# Reshaping an antibody Fv against a Syntrophomonadaceae toxin

Target, a toxin from Syntrophomonadaceae: MADGEVRPRSEVISYLQDIHAKLMLDKINNLIIWPRADRKNERCMEELGLRHNDVADILQSLDEKHYHETVPDFDFPGERLWVFLYQYYEHVLYIKIKLRARVICVSFHGNEYED

Starting antibody Fv: VH: QVQLPESGPRLVKPSETLSLTCSVSGESVSNPFYIWTWIRQHPGKGLEWIGNIDHDRSKLYSPSLKTRLTISIDTSKNQFYLRLNSATAADTAVYYCARMSSDGSLDDLSHLSMAVWGQGTTVTVSS VL: DIVMTQSPLSLPVTPGEPASISCRSSQSLVGTNDNTRLDWYLQKPGQSPQLLIYLVSNRASGVPDRFSGSGSGTYFTLKISRVEAEDVGVYYCMQDVGENYTFGQGTKVEIK

The predicted pose of the binder on its target:
């Protein structure tokens, strides 16, 4: 089996509703953009002129048409990461998120980069 | 009670490779919440950052050292390493490894700082 | 590269008196998450550096409340309200907003 799989449409919609509800309550405190040693997420944000709240707004705009796949989180067995592809001007952003007490954005960068 | 002892040869000849090991105890180098760091301090001078590595082996190197520098990690030994090729006398320093992490709870991911440091090891590059 | 400039470089103090150290950056330290990415470290004599203050003004765990940090933009200050003998050492500001993490030159605090 491939690492990633496509989940049913209704599951994706329900998951996004949970993400949107968290961000609606508090965009600043309910979104974590994962720090990486190579700073890939921050670099993408800098190149595109995006700040924390802009990322939150993009996540709020996700719907099922952006959904790509769901993959296992190998760092946290039993958890899953939900992958979305989002057109931002001339860029396709690779967005990988999960929901804990907060929305965790693990990946936020151009689709040409590897994770 | 995390500890980060540095080890390696204390004397390195010019043109040879400077190689150091940071042995991590009390915590796993595979922990996805942490970034592992090398810093050095030249005799009588301040601190200079060398580079970072994380459990996914993503890296960031100081631009001034990048062409000679390799940082690597061995999860089975719970260690990470510094290699600096073509050593010169200018590389004489005390070398520290450190862990970038939140100061306390893992749920505080808003900023990682060099919260845990090794004891430092002196490396002299001399003929 | 972002240059960090500390003042003074040497600070003799009398125990019980206040002390103040400044740090100036060559450009803004505001990162993409709108935090200002300025940390302070203390290296006591014969010891490794230790984290003192993170994100301008937050004391690291175990740091006494006589230490406080402030500032914004490109100018930052570390204050010790009443210096104690154990506070001697070299204080460094540090930024990690750039591609090259940089420290200030250090401020050596010592007893008069």
């Amino acid at each position: 089996m491939a690492d990633g799989e496509v989940r049913p449409r209704s599951e994706v919609i329900s998951y996004l509703q949970d993400i949107h509800a968290k961000l609606m309550l508090d965009k600043i405190n309910n979104l974590i953009i994962w720090p990486r040693a190579d700073r890939k997420n921050e670099r993408c944000m800098e190149e595109l002129g995006l700040r924390h709240n802009d990322v939150a707004d993009i996540l709020q705009s996700l719907d099922e048409k952006h959904y790509h796949e769901t993959v296992p989180d190998f760092d946290f067995p039993g958890e899953r990461l939900w992958v979305f592809l989002y057109q931002y001007y001339e860029h396709v952003l690779y967005i990988k998120i999960k929901l804990r007490a907060r929305v965790i954005c693990v990946s936020f960068h151009g689709n040409e980069y590897e994770d | 009670q995390v500890q980060l002892p540095e080890s390696g040869p204390r004397l390195v000849k010019p043109s040879e490779t400077l190689s150091l090991t940071c042995s991590v105890s009390g915590e796993s180098v595979s922990n996805p919440f942490y970034i592992w760091t090398w810093i050095r301090q030249h005799p009588g001078k301040g601190l200079e950052w060398i580079g970072n590595i994380d459990h996914d082996r993503s890296k960031l190197y100081s631009p001034s050292l990048k062409t000679r520098l390799t940082i690597s990690i061995d999860t089975s030994k719970n260690q990470f390493y510094l290699r600096l090729n073509s050593a010169t006398a200018a590389d004489t320093a005390v070398y520290y490894c450190a862990r970038m992490s939140s100061d306390g709870s893992l749920d505080d991911l808003s900023h990682l700082s060099m919260a845990v440091w090794g004891q430092g090891t002196t490396v002299t590059v001399s003929s | 590269d972002i240059v960090m400039t500390q003042s003074p470089l040497s600070l003799p103090v009398t125990p019980g008196e206040p002390a103040s150290i400044s740090c100036r950056s060559s450009q803004s330290l505001v990162g993409t998450n709108d935090n200002t990415r300025l940390d302070w470290y203390l290296q006591k004599p014969g010891q490794s550096p230790q984290l003192l203050i993170y994100l301008v003004s937050n004391r690291a765990s175990g740091v006494p409340d006589r230490f406080s940090g402030s500032g914004s933009g490109t100018y930052f200050t570390l204050k010790i309200s009443r210096v104690e003998a154990e506070d001697v050492g070299v204080y460094y500001c540090m930024q990690d907003v750039g591609e090259n993490y940089t420290f200030g030159q250090g401020t050596k605090v010592e007893i008069k």

The site centred on a target loop running from W34 to R39, which offered both nonpolar surface and charged groups. The heavy chain covered this loop and reached target I32, D75 and F76. The light chain met target R39, M45, E46, R51 and H52. Residues are numbered sequentially along each chain, not by an antibody convention.

All structures and outcomes here were computed, not measured. Each round made replacements in the template, meaning the best design up to that point.

## Round 1: heavy-chain D107->N/L112->Q

The D107->N/L112->Q mutant looked like a step backward in predicted binding. In CDR-H3, D107 had only grazed target R102, and N107 formed a backbone hydrogen bond with it. Heavy-chain Q112 lay against target P35, as the leucine had.

A proline ring offers a nonpolar face, so a polar glutamine may have been a poorer partner, although the charge removed at heavy-chain 107 could also have mattered. The starting design remained the template.

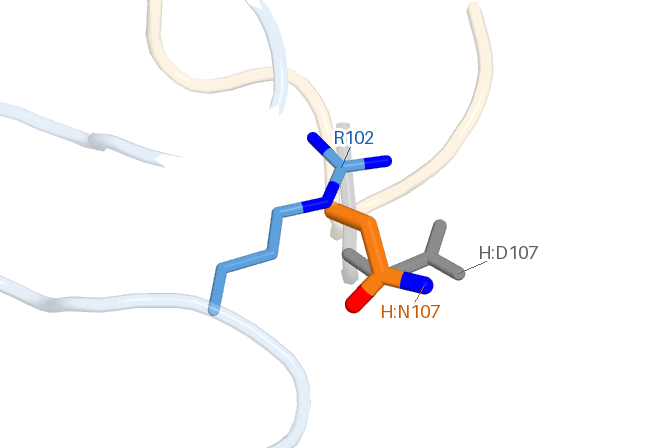
Heavy-chain D107->N beside target R102, with the old side chain in gray, the new one in orange and the target in blue. Throughout, dashed lines are the polar contacts of just the one model drawn; the text goes by what most predictions agree on, which may be fewer bonds.

## Round 2: heavy-chain K59->T and light-chain G98->D/E99->D

K59->T/G98->D/E99->D probably improved binding, according to the prediction. In CDR-L3, E99 had hardly reached target R43, whereas D99 formed salt bridges with target R39 and R43. Light-chain D98 gave up the glycine's backbone hydrogen bond to target R39, and heavy-chain 59 stayed at the fringe of target A37 and D38.

Light-chain R37 no longer sat close to the like-charged target R39, while hydrogen bonds from heavy-chain S58 to target D38 and from light-chain D96 to target R39 disappeared. The shorter acid at light-chain 99 plausibly suited the arginines better, though it was not tested alone. All three replacements entered the template.

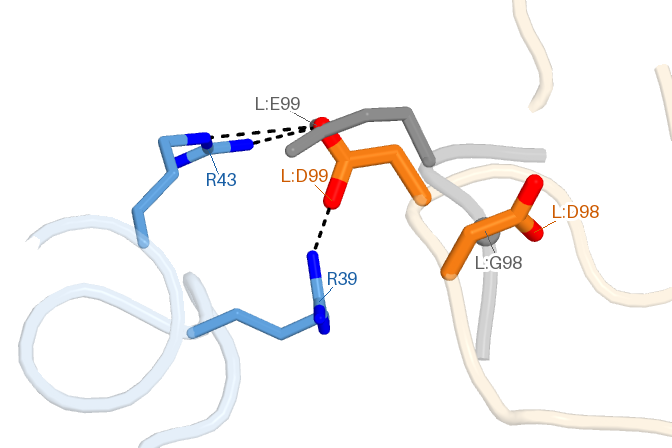
Light-chain G98->D/E99->D with target R39 and R43.

## Round 3: heavy-chain P32->E/L109->I

With P32->E/L109->I, the modelled association with the target seemed to deteriorate sharply. In CDR-H1, P32 had rested against target W34, D75 and F76. The glutamate made a backbone hydrogen bond to target D75 but brought negative charge near target D73 and D75, and heavy-chain H55 lost its hold on the latter.

Heavy-chain L109 had covered target I32, W34 and P35, whereas isoleucine only brushed the first two. Repulsion and lost packing may have outweighed new salt bridges from heavy-chain D54 to target R36 and from heavy-chain D56 to target K40. Neither replacement was kept.

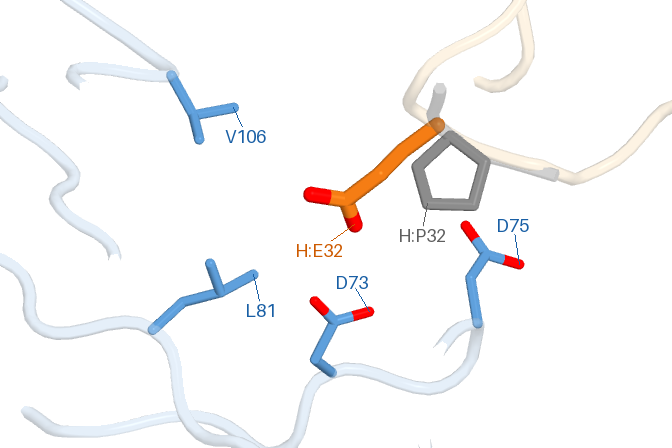
Heavy-chain P32->E near target D73 and D75, with the old binder laid onto the new pose.

## Round 4: heavy-chain L106->P/S110->T

The L106->P/S110->T mutant looked like an improvement in predicted binding. Neither CDR-H3 position had a stable contact with the target before or after, so the contacts did not explain the gain. Proline restricts the backbone and threonine branches close to it, so the pair might have steadied the loop. Both joined the template.

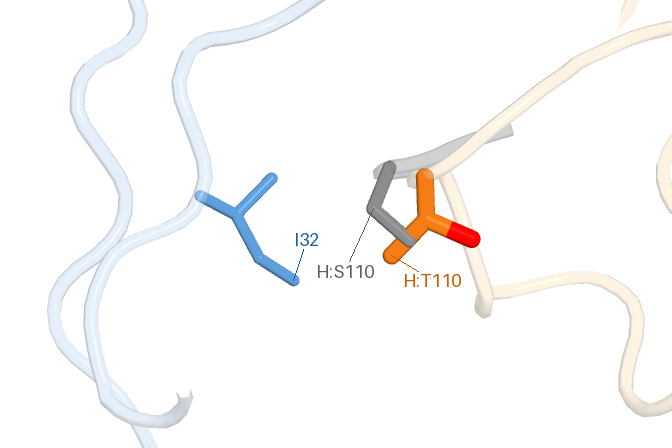
Heavy-chain S110->T with target I32.

## Round 5: heavy-chain I35->F/D54->W

I35->F/D54->W probably impaired binding severely, judging by the prediction. Heavy-chain I35 and D54 had both nestled against target A37, with the aspartate also hydrogen bonding to its backbone.

The mutant could not be placed reliably on the target, leaving its contacts unknown. Bulky aromatic rings may have crowded a spot that fitted smaller side chains, and tryptophan could not supply the aspartate's acceptor oxygens. The template was unchanged.

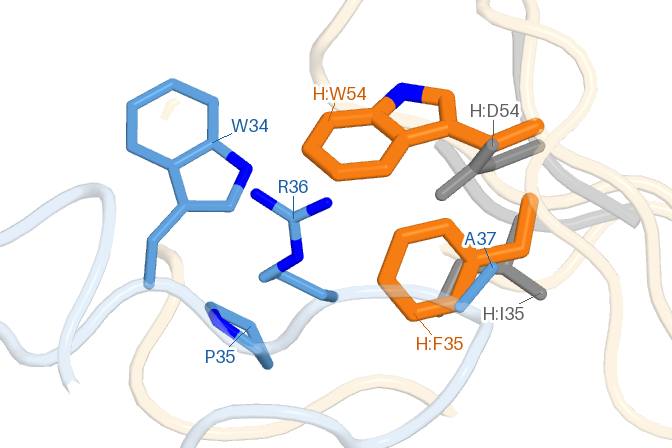
Heavy-chain I35->F/D54->W with target W34, P35, R36 and A37.

## Round 6: heavy-chain S58->N/L112->E and light-chain D98->N

With S58->N/L112->E/D98->N, the predicted association seemed to weaken greatly. Heavy-chain N58 kept the serine's packing against target D38 and added a hydrogen bond to target R36. Light-chain 98 still only skimmed target R39, and heavy-chain 112 still lay on target P35.

No lost contact accounted for the drop. One possibility was the cost of stripping water from a charged glutamate to set it against proline, where leucine had paid no such price. All three replacements were discarded.

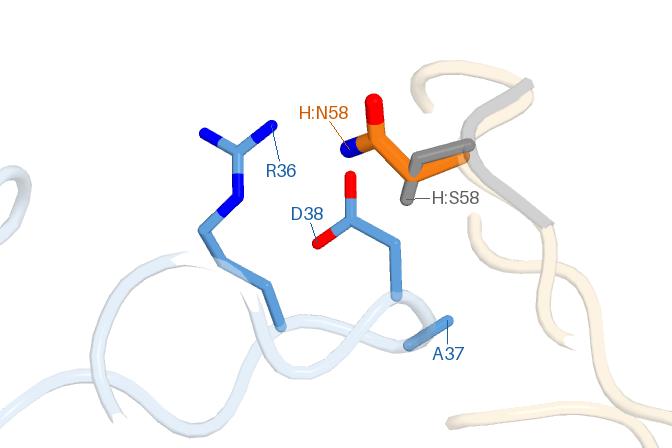
Heavy-chain S58->N with target R36, A37 and D38.

## Round 7: light-chain D98->Y/D99->M

Honestly, the D98->Y/D99->M mutant looked like a setback for computed binding. Light-chain M99 lay against target E42 and R43, but the aspartate's salt bridges to target R39 and R43 were gone. Light-chain 98 merely traded a glancing contact with target R39 for one with target E46.

Light-chain R37 also came close to target R39 again. Nonpolar packing was apparently a poor substitute for an acid among these positive charges, and the template stood.

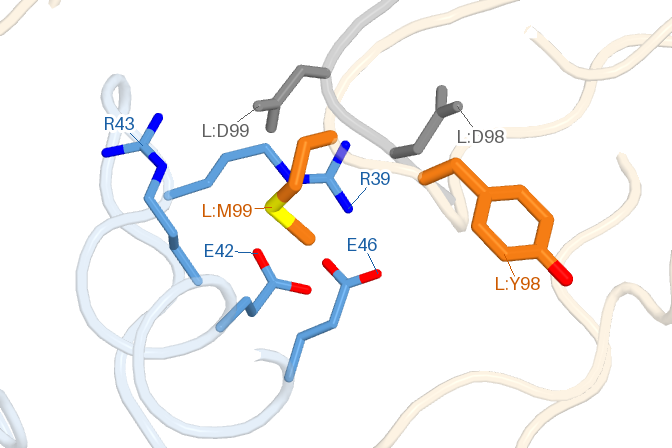
Light-chain D98->Y/D99->M with target R39, E42, R43 and E46.

## Round 8: heavy-chain L109->I and light-chain D99->Q

L109->I/D99->Q probably did serious harm to predicted binding. Heavy-chain I109 held on to target W34 and P35 but lost the leucine's contact with target I32. Light-chain Q99, polar but neutral, replaced the salt bridges with faint contacts to target R39, R43 and E46.

A hydrophobic patch and a charged patch thus lost contacts together, and their shares of the drop could not be separated. Neither replacement went forward.

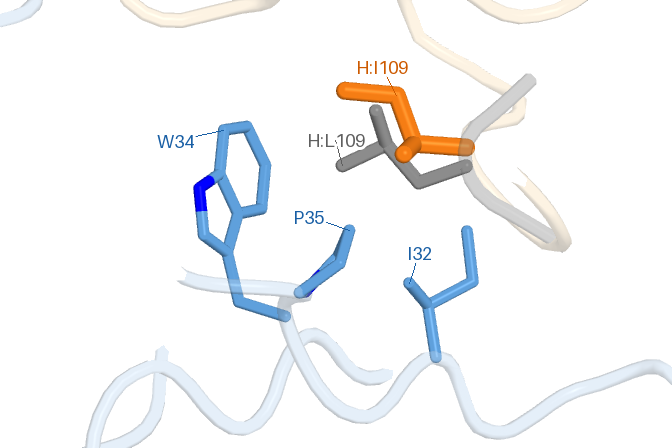
Heavy-chain L109->I with target I32, W34 and P35.

## Round 9: heavy-chain L60->E/L109->M and light-chain T32->H

With L60->E/L109->M/T32->H, the computed association seemed to deteriorate badly. In the template, heavy-chain L60 had leaned on target R39, and heavy-chain L109 on target I32, W34 and P35. Light-chain T32 had touched target M45 and shared a backbone hydrogen bond with target H52.

No dependable arrangement of the mutant complex emerged, so the cause could not be traced. Putting an acid beside a target arginine was evidently not enough to carry this combination, which was dropped.

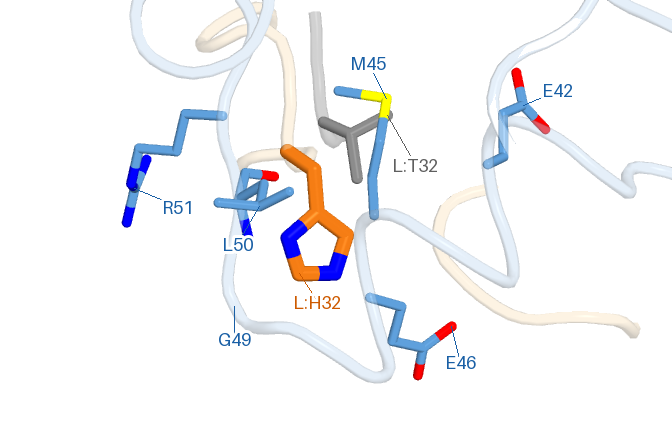
Light-chain T32->H with target E42, M45, E46 and R51.

## Round 10: heavy-chain D103->P and light-chain T32->S

The D103->P/T32->S mutant looked like a step down in modelled binding. Light-chain S32 preserved the packing against target M45 and the backbone bond to target H52, and heavy-chain 103 had no lasting contact in either form.

The contacts therefore left the result unexplained. Losing threonine's methyl group or constraining CDR-H3 at this point might have been responsible. The template was retained.

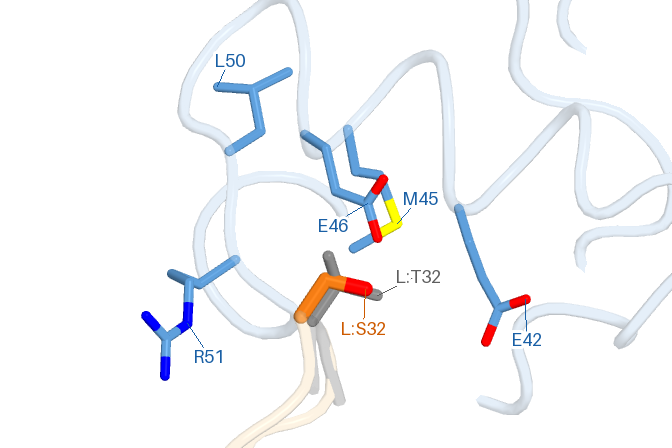
Light-chain T32->S with target E42, M45, E46 and R51.

## Round 11: heavy-chain S58->D/D107->N/L109->V

S58->D/D107->N/L109->V probably weakened binding, as modelled. Heavy-chain D58 gained salt bridges to target R36 and K40, but it still pressed against target D38, now acid against acid. Heavy-chain N107 lost the aspartate's slight contacts with target I32 and R102.

Heavy-chain V109 reached target W34 and P35 but not I32. That missing contact and the new repulsion may have outweighed the salt bridges. None of the replacements was adopted.

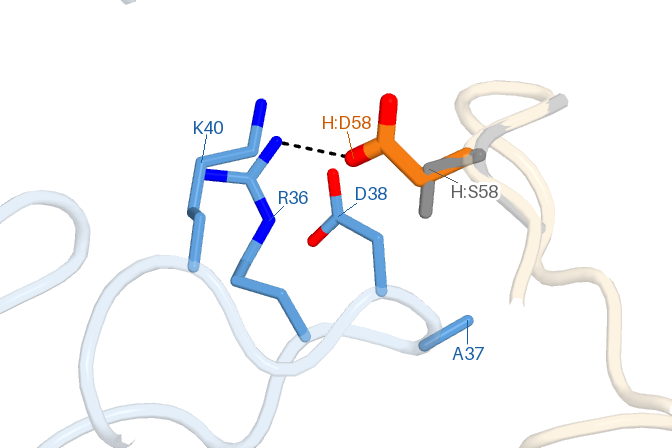
Heavy-chain S58->D with target R36, A37, D38 and K40.

## Round 12: heavy-chain D107->E and light-chain R37->N

With D107->E/R37->N, the predicted association seemed to improve. Heavy-chain D107 had only brushed target I32 and R102, whereas glutamate, one methylene longer, formed a salt bridge with target R100. Light-chain R37 had grazed target E42, and the asparagine made no persistent contact.

Elsewhere, heavy-chain S58 gained a hydrogen bond to the backbone of target A37, and light-chain D34 settled against target R51. The acid's longer reach was a likely contributor, but removing a positive charge near an arginine-rich surface could also have helped. Both replacements entered the template.

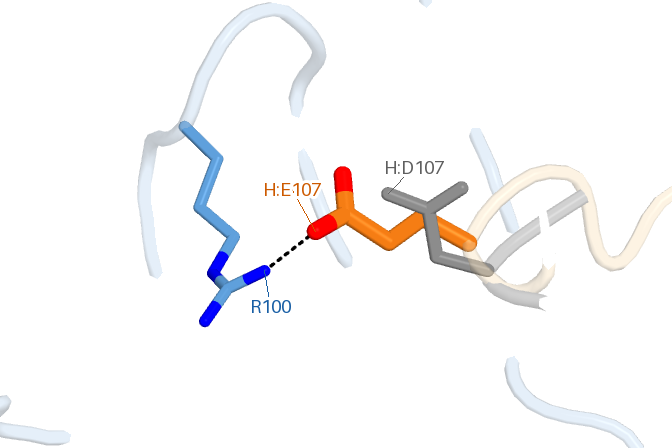
Heavy-chain D107->E with target R100.

## Round 13: heavy-chain I35->N/N52->V/L112->F

Honestly, the I35->N/N52->V/L112->F mutant looked like a long step backward in predicted binding. Heavy-chain N35 only skimmed target P35 and A37, where isoleucine had packed against the alanine. Heavy-chain 52 remained marginal to target A37, and heavy-chain F112 stayed on target P35.

Heavy-chain D54 and S58 also lost their hydrogen bonds to the target backbone at A37 and D38, suggesting that the changed shapes had disturbed how this loop was seated. The template was kept.

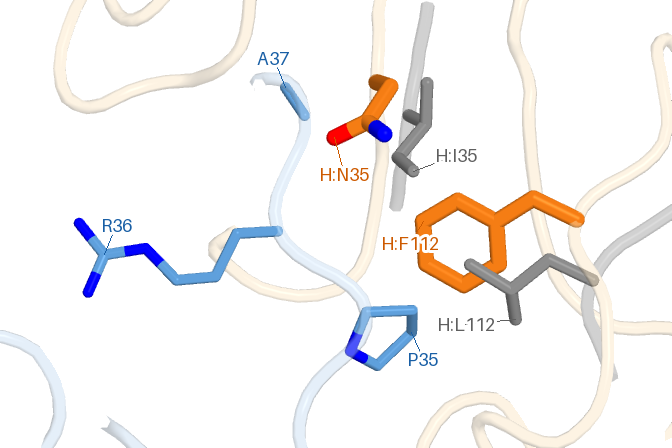
Heavy-chain I35->N/L112->F with target P35, R36 and A37.

## Round 14: heavy-chain P32->A/F33->L/L109->I

P32->A/F33->L/L109->I probably cost a great deal of predicted affinity. Like their predecessors, heavy-chain A32 met target D75 and F76, and heavy-chain L33 met target W34 and F76. Heavy-chain I109 again missed target I32, and the hydrogen bonds from heavy-chain D54 and S58 to the target backbone vanished.

Keeping the same neighbours need not mean keeping the same fit: alanine lacks proline's rigidity, and leucine offers no aromatic face to the target's rings. Any of these changes may have contributed, and none was carried forward.

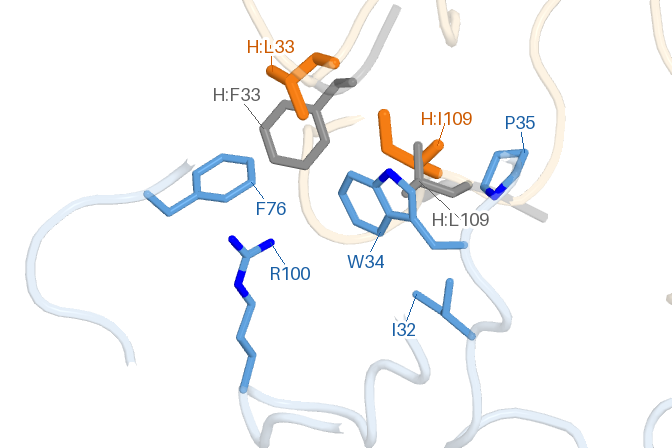
Heavy-chain F33->L/L109->I with target I32, W34, P35 and F76.

## Round 15: heavy-chain S102->G/D103->P and light-chain D99->T

With S102->G/D103->P/D99->T, the modelled association seemed to decline. Light-chain T99 rested against target R43 but could not reproduce the salt bridges to target R39 and R43. Light-chain D96 and D98 gained backbone hydrogen bonds to target R39, though the latter also approached the like-charged target E46.

Heavy-chain 102 and 103 had no steady contacts before or after. Even so, heavy-chain E107 lost its bridge to target R100, perhaps through a change in CDR-H3 shape, and heavy-chain S58 lost its bonds to the target backbone. The replacements were set aside.

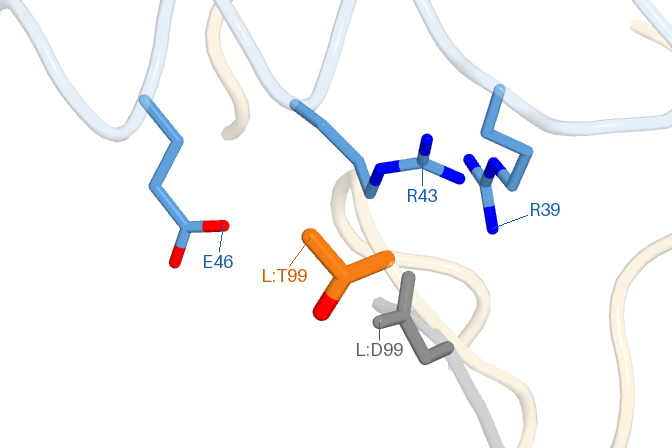
Light-chain D99->T with target R39, R43 and E46.

## The final design

The template from round 12 was the best overall, with a confidently modelled interface and far better predicted binding than the start. It carried heavy-chain K59->T/L106->P/D107->E/S110->T and light-chain R37->N/G98->D/E99->D.

Final sequence: VH: QVQLPESGPRLVKPSETLSLTCSVSGESVSNPFYIWTWIRQHPGKGLEWIGNIDHDRSTLYSPSLKTRLTISIDTSKNQFYLRLNSATAADTAVYYCARMSSDGSPEDLTHLSMAVWGQGTTVTVSS VL: DIVMTQSPLSLPVTPGEPASISCRSSQSLVGTNDNTNLDWYLQKPGQSPQLLIYLVSNRASGVPDRFSGSGSGTYFTLKISRVEAEDVGVYYCMQDVDDNYTFGQGTKVEIK

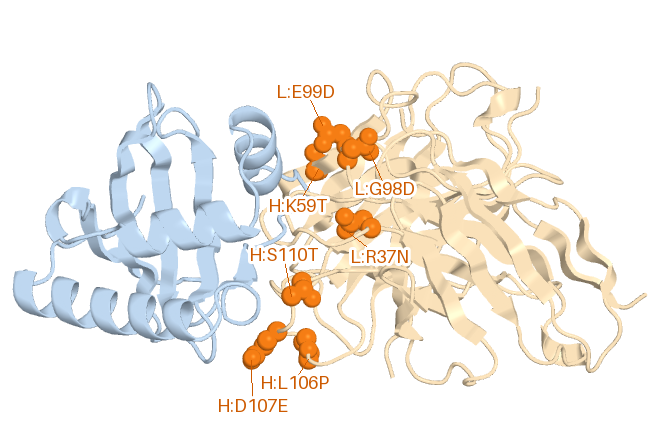
The whole final complex, with the target in pale blue, the binder in pale orange and side chains that differ from the start as orange spheres.

## What this target wanted from a binder

The predictions favored acids of suitable length facing the target's arginines: aspartate at light-chain 99 for target R39 and R43, and glutamate at heavy-chain 107 for target R100. In the final design, heavy-chain D108 also paired with target R102, and light-chain D34 with target R51.

They also favored preserving the original nonpolar fit. Heavy-chain P32 and F33 together covered target W34, D75 and F76, while heavy-chain L109 and L112 covered target I32, W34 and P35. Around target A37 to R39, the preferred designs kept aliphatic heavy-chain I35 and L60 beside the small hydrogen-bonding D54 and S58. They retained light-chain T32 against target M45 and H52, and preferred heavy-chain P106 with T110 despite their lack of steady contacts.

The predictions disfavored designs with a neutral residue at light-chain 99, a substitute for leucine at heavy-chain 109 or 112, bulky rings beside target A37, added acids near target D38 or D75, or proline at heavy-chain 103. Because every round combined replacements, these preferences remained inferences from patterns rather than isolated effects.